The target was a Dietzia protein containing the allosteric (dimerisation) domain of 2-isopropylmalate synthase, LeuA: MEQFTRTFTAAQAESHSPASSRTTTERRIHPYTRRFERPLPPAFAAESAGMTWRTFCSTYAPENGPLRLRDWNDRALGRGEHHFEAIFSTTCSDASAVRAQATASGAIAACSEMLHGLGYGIEIERFHQHHRGSTWATMLYCTTGGNPEGAWAIGLGENSAEASVKAMLSAVARLY

The starting design was a minibinder of 71 residues: MKEAVLDALLDLIEPAREPVRELLELADREVLAVDIDGDVVVVEFDDGRTVTVRVVRADGSERVIVREQRR

Predicted starting complex, target first:
Amino acid sequence: MEQFTRTFTAAQAESHSPASSRTTTERRIHPYTRRFERPLPPAFAAESAGMTWRTFCSTYAPENGPLRLRDWNDRALGRGEHHFEAIFSTTCSDASAVRAQATASGAIAACSEMLHGLGYGIEIERFHQHHRGSTWATMLYCTTGGNPEGAWAIGLGENSAEASVKAMLSAVARLY
Amino acid sequence: MKEAVLDALLDLIEPAREPVRELLELADREVLAVDIDGDVVVVEFDDGRTVTVRVVRADGSERVIVREQRR
């Protein structure tokens, strides 16, 4: 919301000054918007304003979190239920991995159960998902049970489930 | 996209889940974006349509308002 207000305010044509024709739209477009041709949620856009794409990704999709997605599988069980299996790497420099599984209606529910069982429980407070071709982005605002301060996180993937699971792992990295 | 969205709605805005499910099944179109925040779901389709699903709560009742806009 804030960035829309700035843009429109700056575009008023009542001034006699040539500088009044300049708007905030002449500033750099957020690198996320350049890539997906869609705005970030207003609060996320405001928090990340001015970042390069590299800084944005390293901040909101950190690679040094306690869990990184190595493998993700599902199998339909019928009646809208699926069995999910995951392999998570536990450090950037360690070959050790953890396996998790859950039966759930979808990947987010399954991943939430897996994370709670591993001691990395998160609560999703806001959900946004965009895609452009084969590139998907899931953006989450998450909290943990004992801390009212949450964090934005992003996951990028080749499909909805991959992007969503990666976003949840990014949230763990930002909250734990 | 359908499964992830419905999962999120179950936790975030449960009353919107069935209206959104019907929207996604009946549209026969690719969904480009879903935004869920507060009591509002916004869905954008590849034909330029945007559908807003809002849950309004008053006096122990819930109403689901669906509004379609075309760009």

The site centred on a target strand running from Ile124 to His131, which paired with the binder's first strand through backbone hydrogen bonds. The binder's first helix lay against target Phe127 and the Ser105 to Ala109 segment, while binder Glu44 formed a salt bridge with target Arg38. All structures and binding outcomes here are predictions, unsupported by experimental affinity data. Each step made one substitution in the binder and was compared with the baseline, the best design up to that point.

## Step 1: Arg67 to Lys

Changing Arg67 to Lys was predicted to be tolerated, and the baseline stood. Neither side chain, on the binder's fourth strand, made lasting contact with the target.

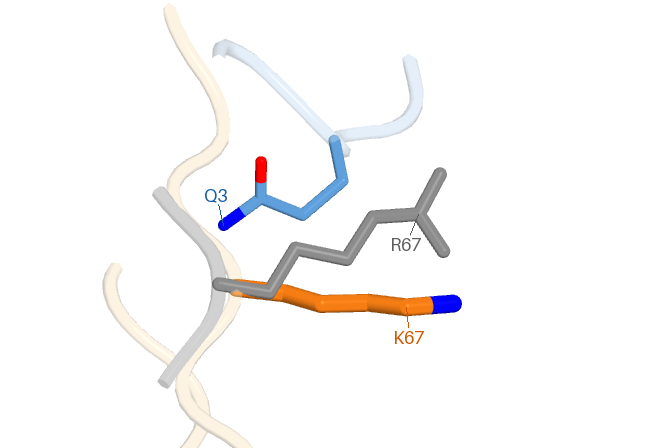
Arg67 to Lys near target Gln3, with the old side chain gray, the new one orange and the target blue. The close-ups each come from a single predicted structure, whose polar contacts are dashed; the text counts only contacts that most of the models share.

## Step 2: Ala33 to Asn

The modelled interaction got weaker with Ala33 to Asn. This first-strand position still touched target Arg38 and His130, but the binder shifted, and its Glu30 and Val31 lost contacts with target His131. The larger side chain may have crowded the paired strands.

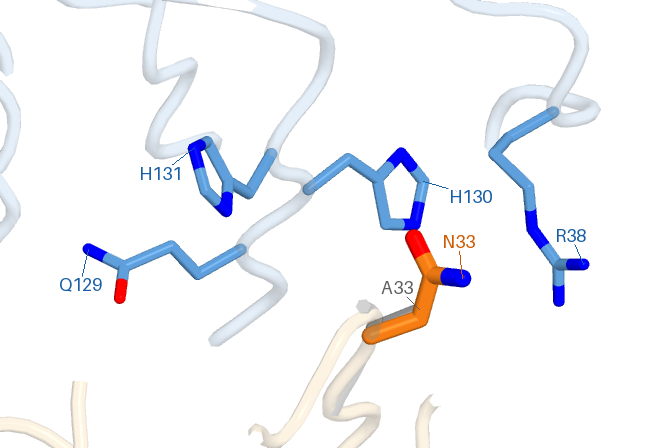
Ala33 to Asn, with target Arg38, Gln129, His130 and His131.

## Step 3: Asp37 to Glu

Asp37 to Glu was predicted to stabilize the complex and became the baseline. At the end of the first strand, Asp had formed a salt bridge with target Arg126. In a shifted pose, Glu gave up that bridge but rested against both Arg126 and His128, hydrogen bonding to the latter. Its extra methylene probably supplied the reach.

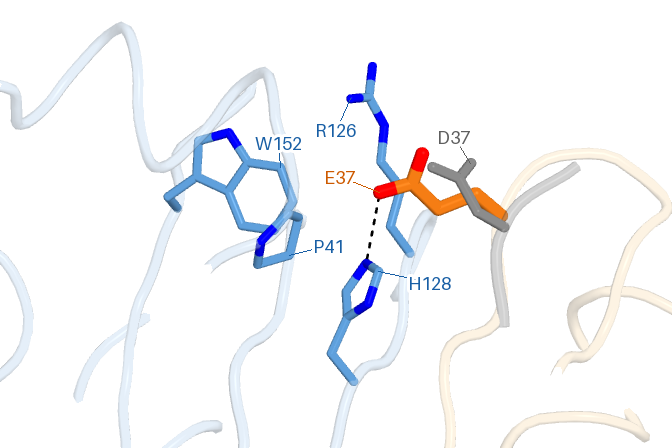
Asp37 to Glu, with target Pro41, Arg126, His128 and Trp152.

## Step 4: Glu37 to Arg

Substituting Glu37 to Arg was predicted to be severely damaging. Where Glu had engaged target Arg126 and His128, the variant could not be placed reliably at all. Repulsion between the new positive charge and Arg126 is a likely cause.

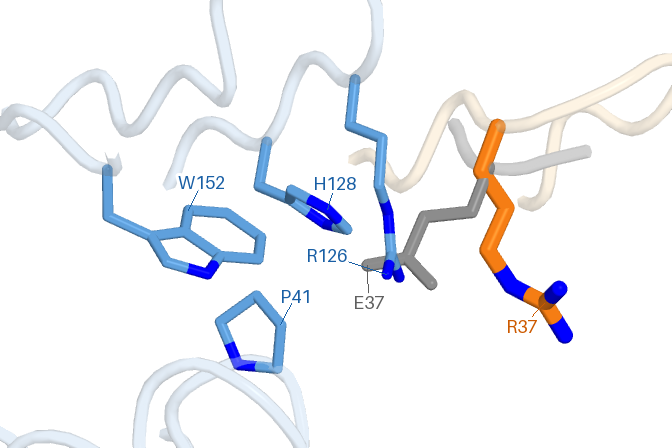
Glu37 to Arg, with target Pro41, Arg126, His128 and Trp152.

## Step 5: Ala33 to Gln

Ala33 to Gln was predicted to destabilize the complex. Gln still touched target His130 and added a hydrogen bond to Arg38, but the pose moved and binder Asp35 lost its hydrogen bond to His130. The new bond apparently did not repay the cost of added bulk.

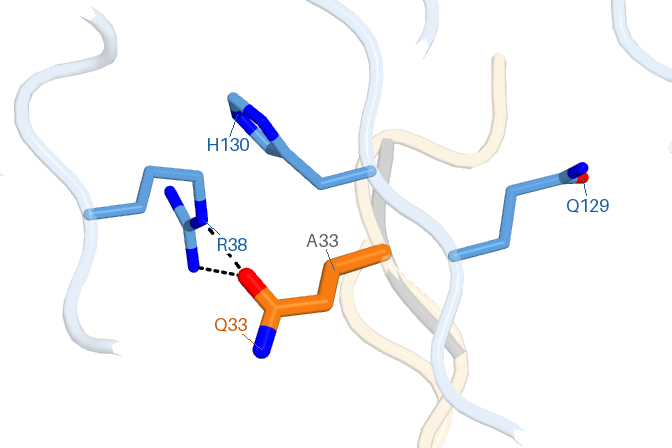
Ala33 to Gln, with target Arg38, Gln129 and His130.

## Step 6: Val34 to His

With Val34 to His, the modelled interaction weakened. Both residues touched target Phe127 and formed backbone hydrogen bonding with Gln129, although the binder moved. A compact, branched hydrophobe may suit this strand position better than a polar ring.

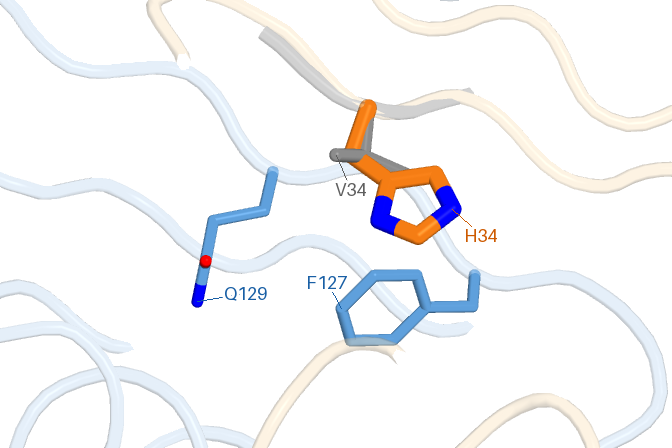
Val34 to His, with target Phe127 and Gln129 and the old binder superposed on the new pose.

## Step 7: Ala33 to Pro

Ala33 to Pro was predicted to destabilize the complex greatly. Ala had nestled against target Arg38 and His130, whereas Pro gave no dependable arrangement. Proline lacks a backbone NH and restricts the chain, so it probably distorted the pairing strand.

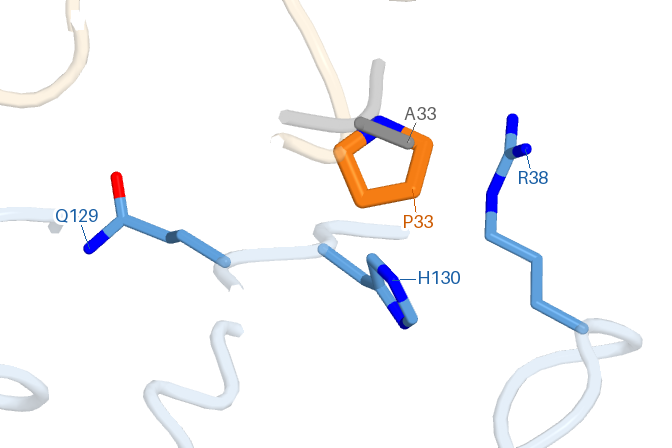
Ala33 to Pro, with target Arg38, Gln129 and His130 and the variant superposed on the earlier pose.

## Step 8: Leu12 to Glu

Leu12 to Glu, in the first helix, was predicted to be damaging. Leu had lain against target Ile124 and Glu125, and its replacement brought a negative charge close to Glu125, presumably causing repulsion. As the pose shifted, binder Leu9 reached Ile124, but binder Met1 and Asp7 lost contacts.

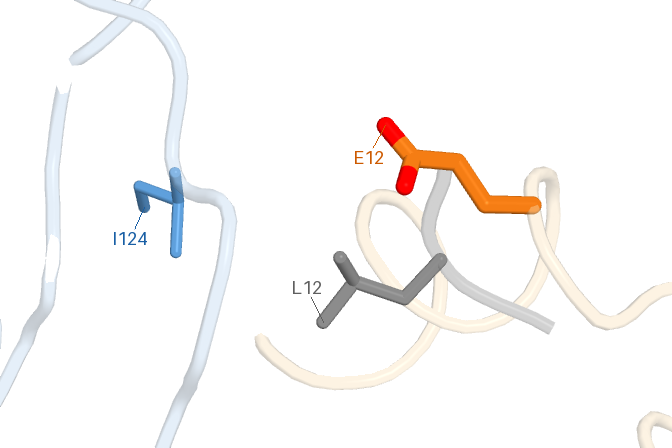
Leu12 to Glu, with target Ile124 and the old binder superposed on the new pose.

## Step 9: Val5 to Leu

Val5 to Leu left the modelled interaction essentially unchanged and was not retained. The pose moved, but neither residue at this helical position engaged the target consistently.

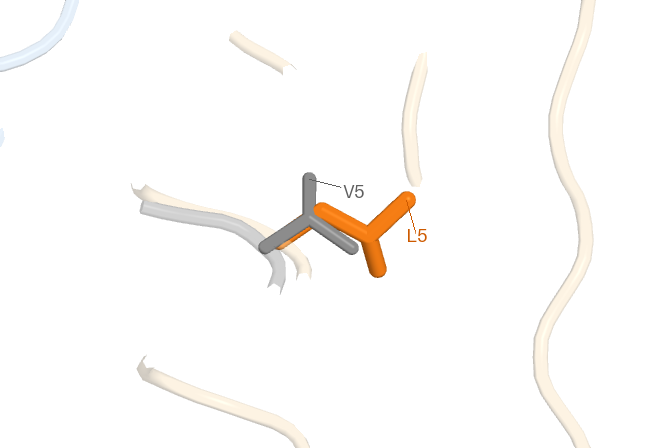
Val5 to Leu, with the old binder superposed on the new pose and no target residue near enough to draw.

## Step 10: Gly38 to Pro

The modelled interaction got stronger with Gly38 to Pro, which joined Glu37 in the baseline. Gly had made no persistent target contact from this loop, and Pro only grazed target Glu125 and Arg126. However, the pose shifted and binder Glu37 gained a salt bridge with Arg126, suggesting that a stiffer loop positioned the neighbouring acid more favourably.

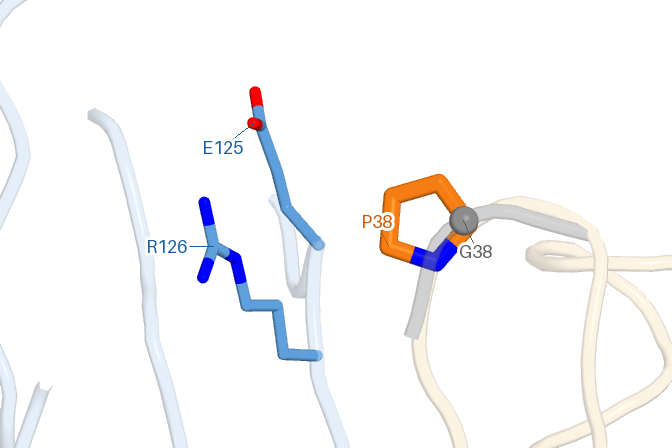
Gly38 to Pro, with target Glu125 and Arg126.

## Step 11: Asp11 to Thr

Asp11 to Thr was predicted to destabilize the complex. Neither residue held any steady target contact from the first helix. Binder Leu12 gained contact with target Arg126, while binder Met1 left His131 and Asp7 lost its hydrogen bond to the Ala107 backbone. These indirect changes offer no clear mechanism.

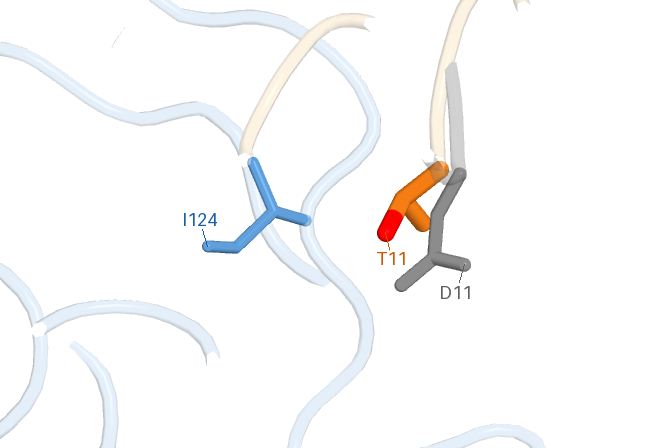
Asp11 to Thr, with target Ile124 and the old binder superposed on the new pose.

## Step 12: Leu12 to Met

Replacing Leu12 with Met weakened the modelled interaction. Met extended the contacts from target Ile124 and Glu125 to Arg126 and Phe127, and binder Asp7 gained a hydrogen bond to target Ser105, although binder Met1 lost His131. Wider contact was not enough, perhaps because Leu's shape fitted better.

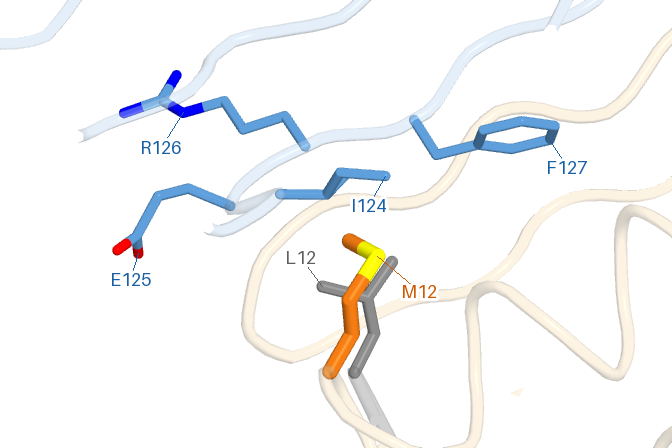
Leu12 to Met, with target Ile124, Glu125, Arg126 and Phe127.

## Step 13: Glu37 to Asp

Glu37 to Asp, now beside Pro38, was predicted to be damaging. Asp kept the salt bridge with target Arg126 and the hydrogen bond to His128, but no longer lay closely against either. This suggested that Glu's length mattered as well as its charge.

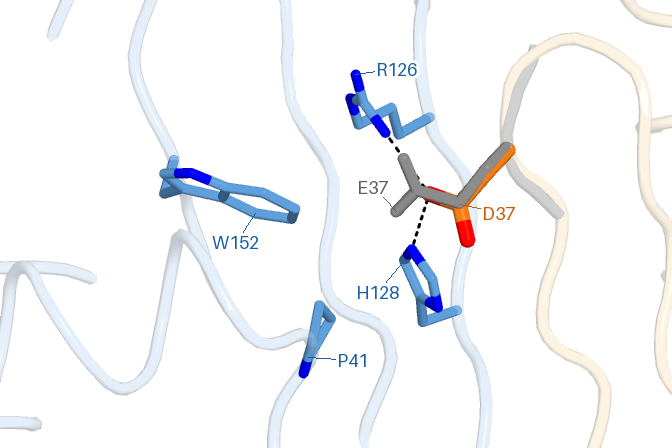
Glu37 to Asp, with target Pro41, Arg126, His128 and Trp152.

## Step 14: Glu37 to Gln

The modelled interaction became far weaker with Glu37 to Gln. The salt bridge to target Arg126 and the hydrogen bond to His128 disappeared, leaving only glancing contact with Glu125 and Arg126. Binder Asp35 also lost its bond to target His130. Since Gln is about the size of Glu, the missing charge was probably responsible.

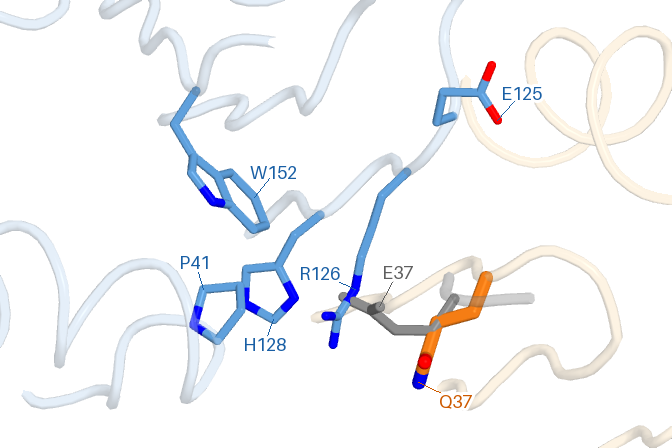
Glu37 to Gln, with target Pro41, Glu125, Arg126, His128 and Trp152.

## Step 15: Ala33 to Leu

Ala33 to Leu was predicted to be detrimental. Leu still met target Arg38 and His130, but binder Met1 and Val31 lost contacts with target His131, and binder Asp35 with His130. Polar and nonpolar replacements had thus both disturbed neighbouring bonds, pointing to limited room.

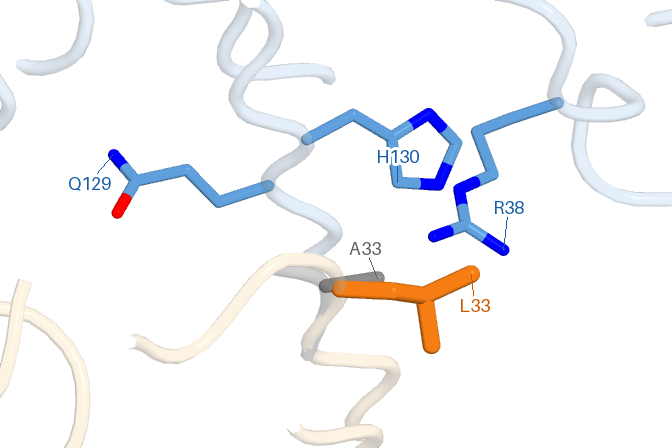
Ala33 to Leu, with target Arg38, Gln129 and His130.

## Step 16: Ile36 to Val

Shortening Ile36 to Val was predicted to destabilize the complex strongly. Both first-strand residues lay against target Phe127 and hydrogen bonded to its backbone, so the contacts do not explain the result. The lost carbon may have left a gap beside the ring or within the binder.

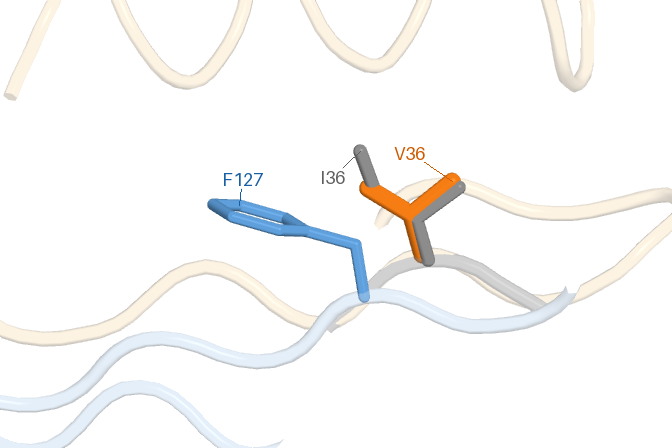
Ile36 to Val, with target Phe127.

## Step 17: Glu44 to Trp

For Glu44 to Trp, on the second strand, the modelled interaction got weaker. The indole lay against target Arg38 in place of the salt bridge, apparently a poor exchange for a complementary charge.

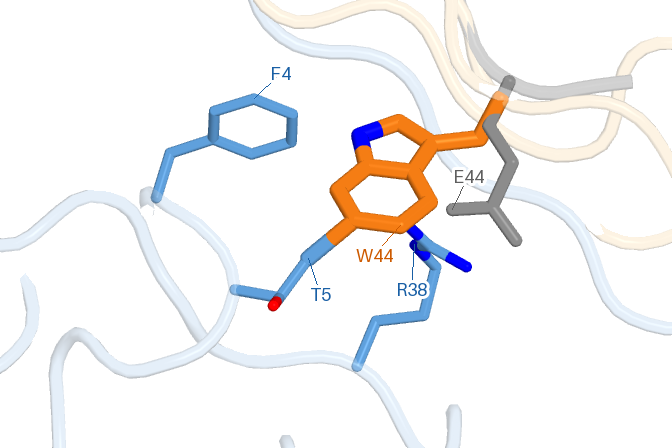
Glu44 to Trp, with target Phe4, Thr5 and Arg38.

## Step 18: Glu30 to His

Glu30 to His was predicted to be highly damaging. From the loop before the first strand, Glu had touched and hydrogen bonded to target His131. His made no lasting contact, the pose shifted, and binder Met1 also lost His131. The carboxylate probably helped anchor this end of the pairing.

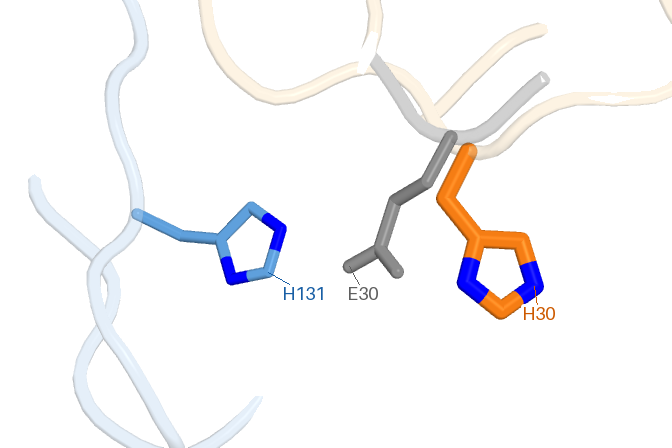
Glu30 to His, with target His131.

## The resulting design

The best design carried Asp37 to Glu and Gly38 to Pro. It was predicted to bind far better than the start, with a confidently modelled interface.

Its sequence was: MKEAVLDALLDLIEPAREPVRELLELADREVLAVDIEPDVVVVEFDDGRTVTVRVVRADGSERVIVREQRR

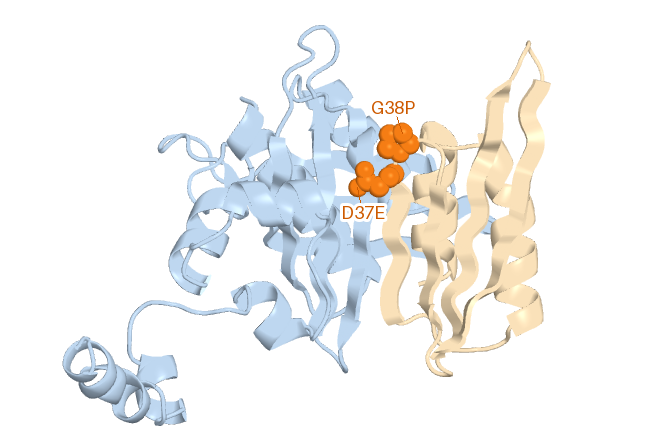
The whole final complex, with the target pale blue, the binder pale orange and the side chains that differ from the start as orange spheres.

## What the target wants

The predictions favored a binder strand pairing with target Phe127, Gln129 and His131 through the backbones of Ile36, Val34 and Leu32. Acidic side chains surrounded it: binder Glu30 met target His131, Asp35 met His128 and His130, Glu37 met Arg126 and His128, and Glu44 met Arg38. Position 37 did best with both the charge and length of Glu, followed by Pro in the loop.

Nonpolar positions appeared to need a close fit, with small Ala at binder position 33, Val34 and Ile36 against target Phe127, and Leu12 beside target Ile124. Binder Asp7 bonded to the backbone of target Ala107 to Ala109, though it was never varied, and Asp11 was preferred to Thr despite lacking steady contact. The predictions argued against bulk or proline at position 33, a shorter residue at 36, an acid near target Glu125, and replacing the acids at 30, 37 or 44 with the neutral or basic residues tried.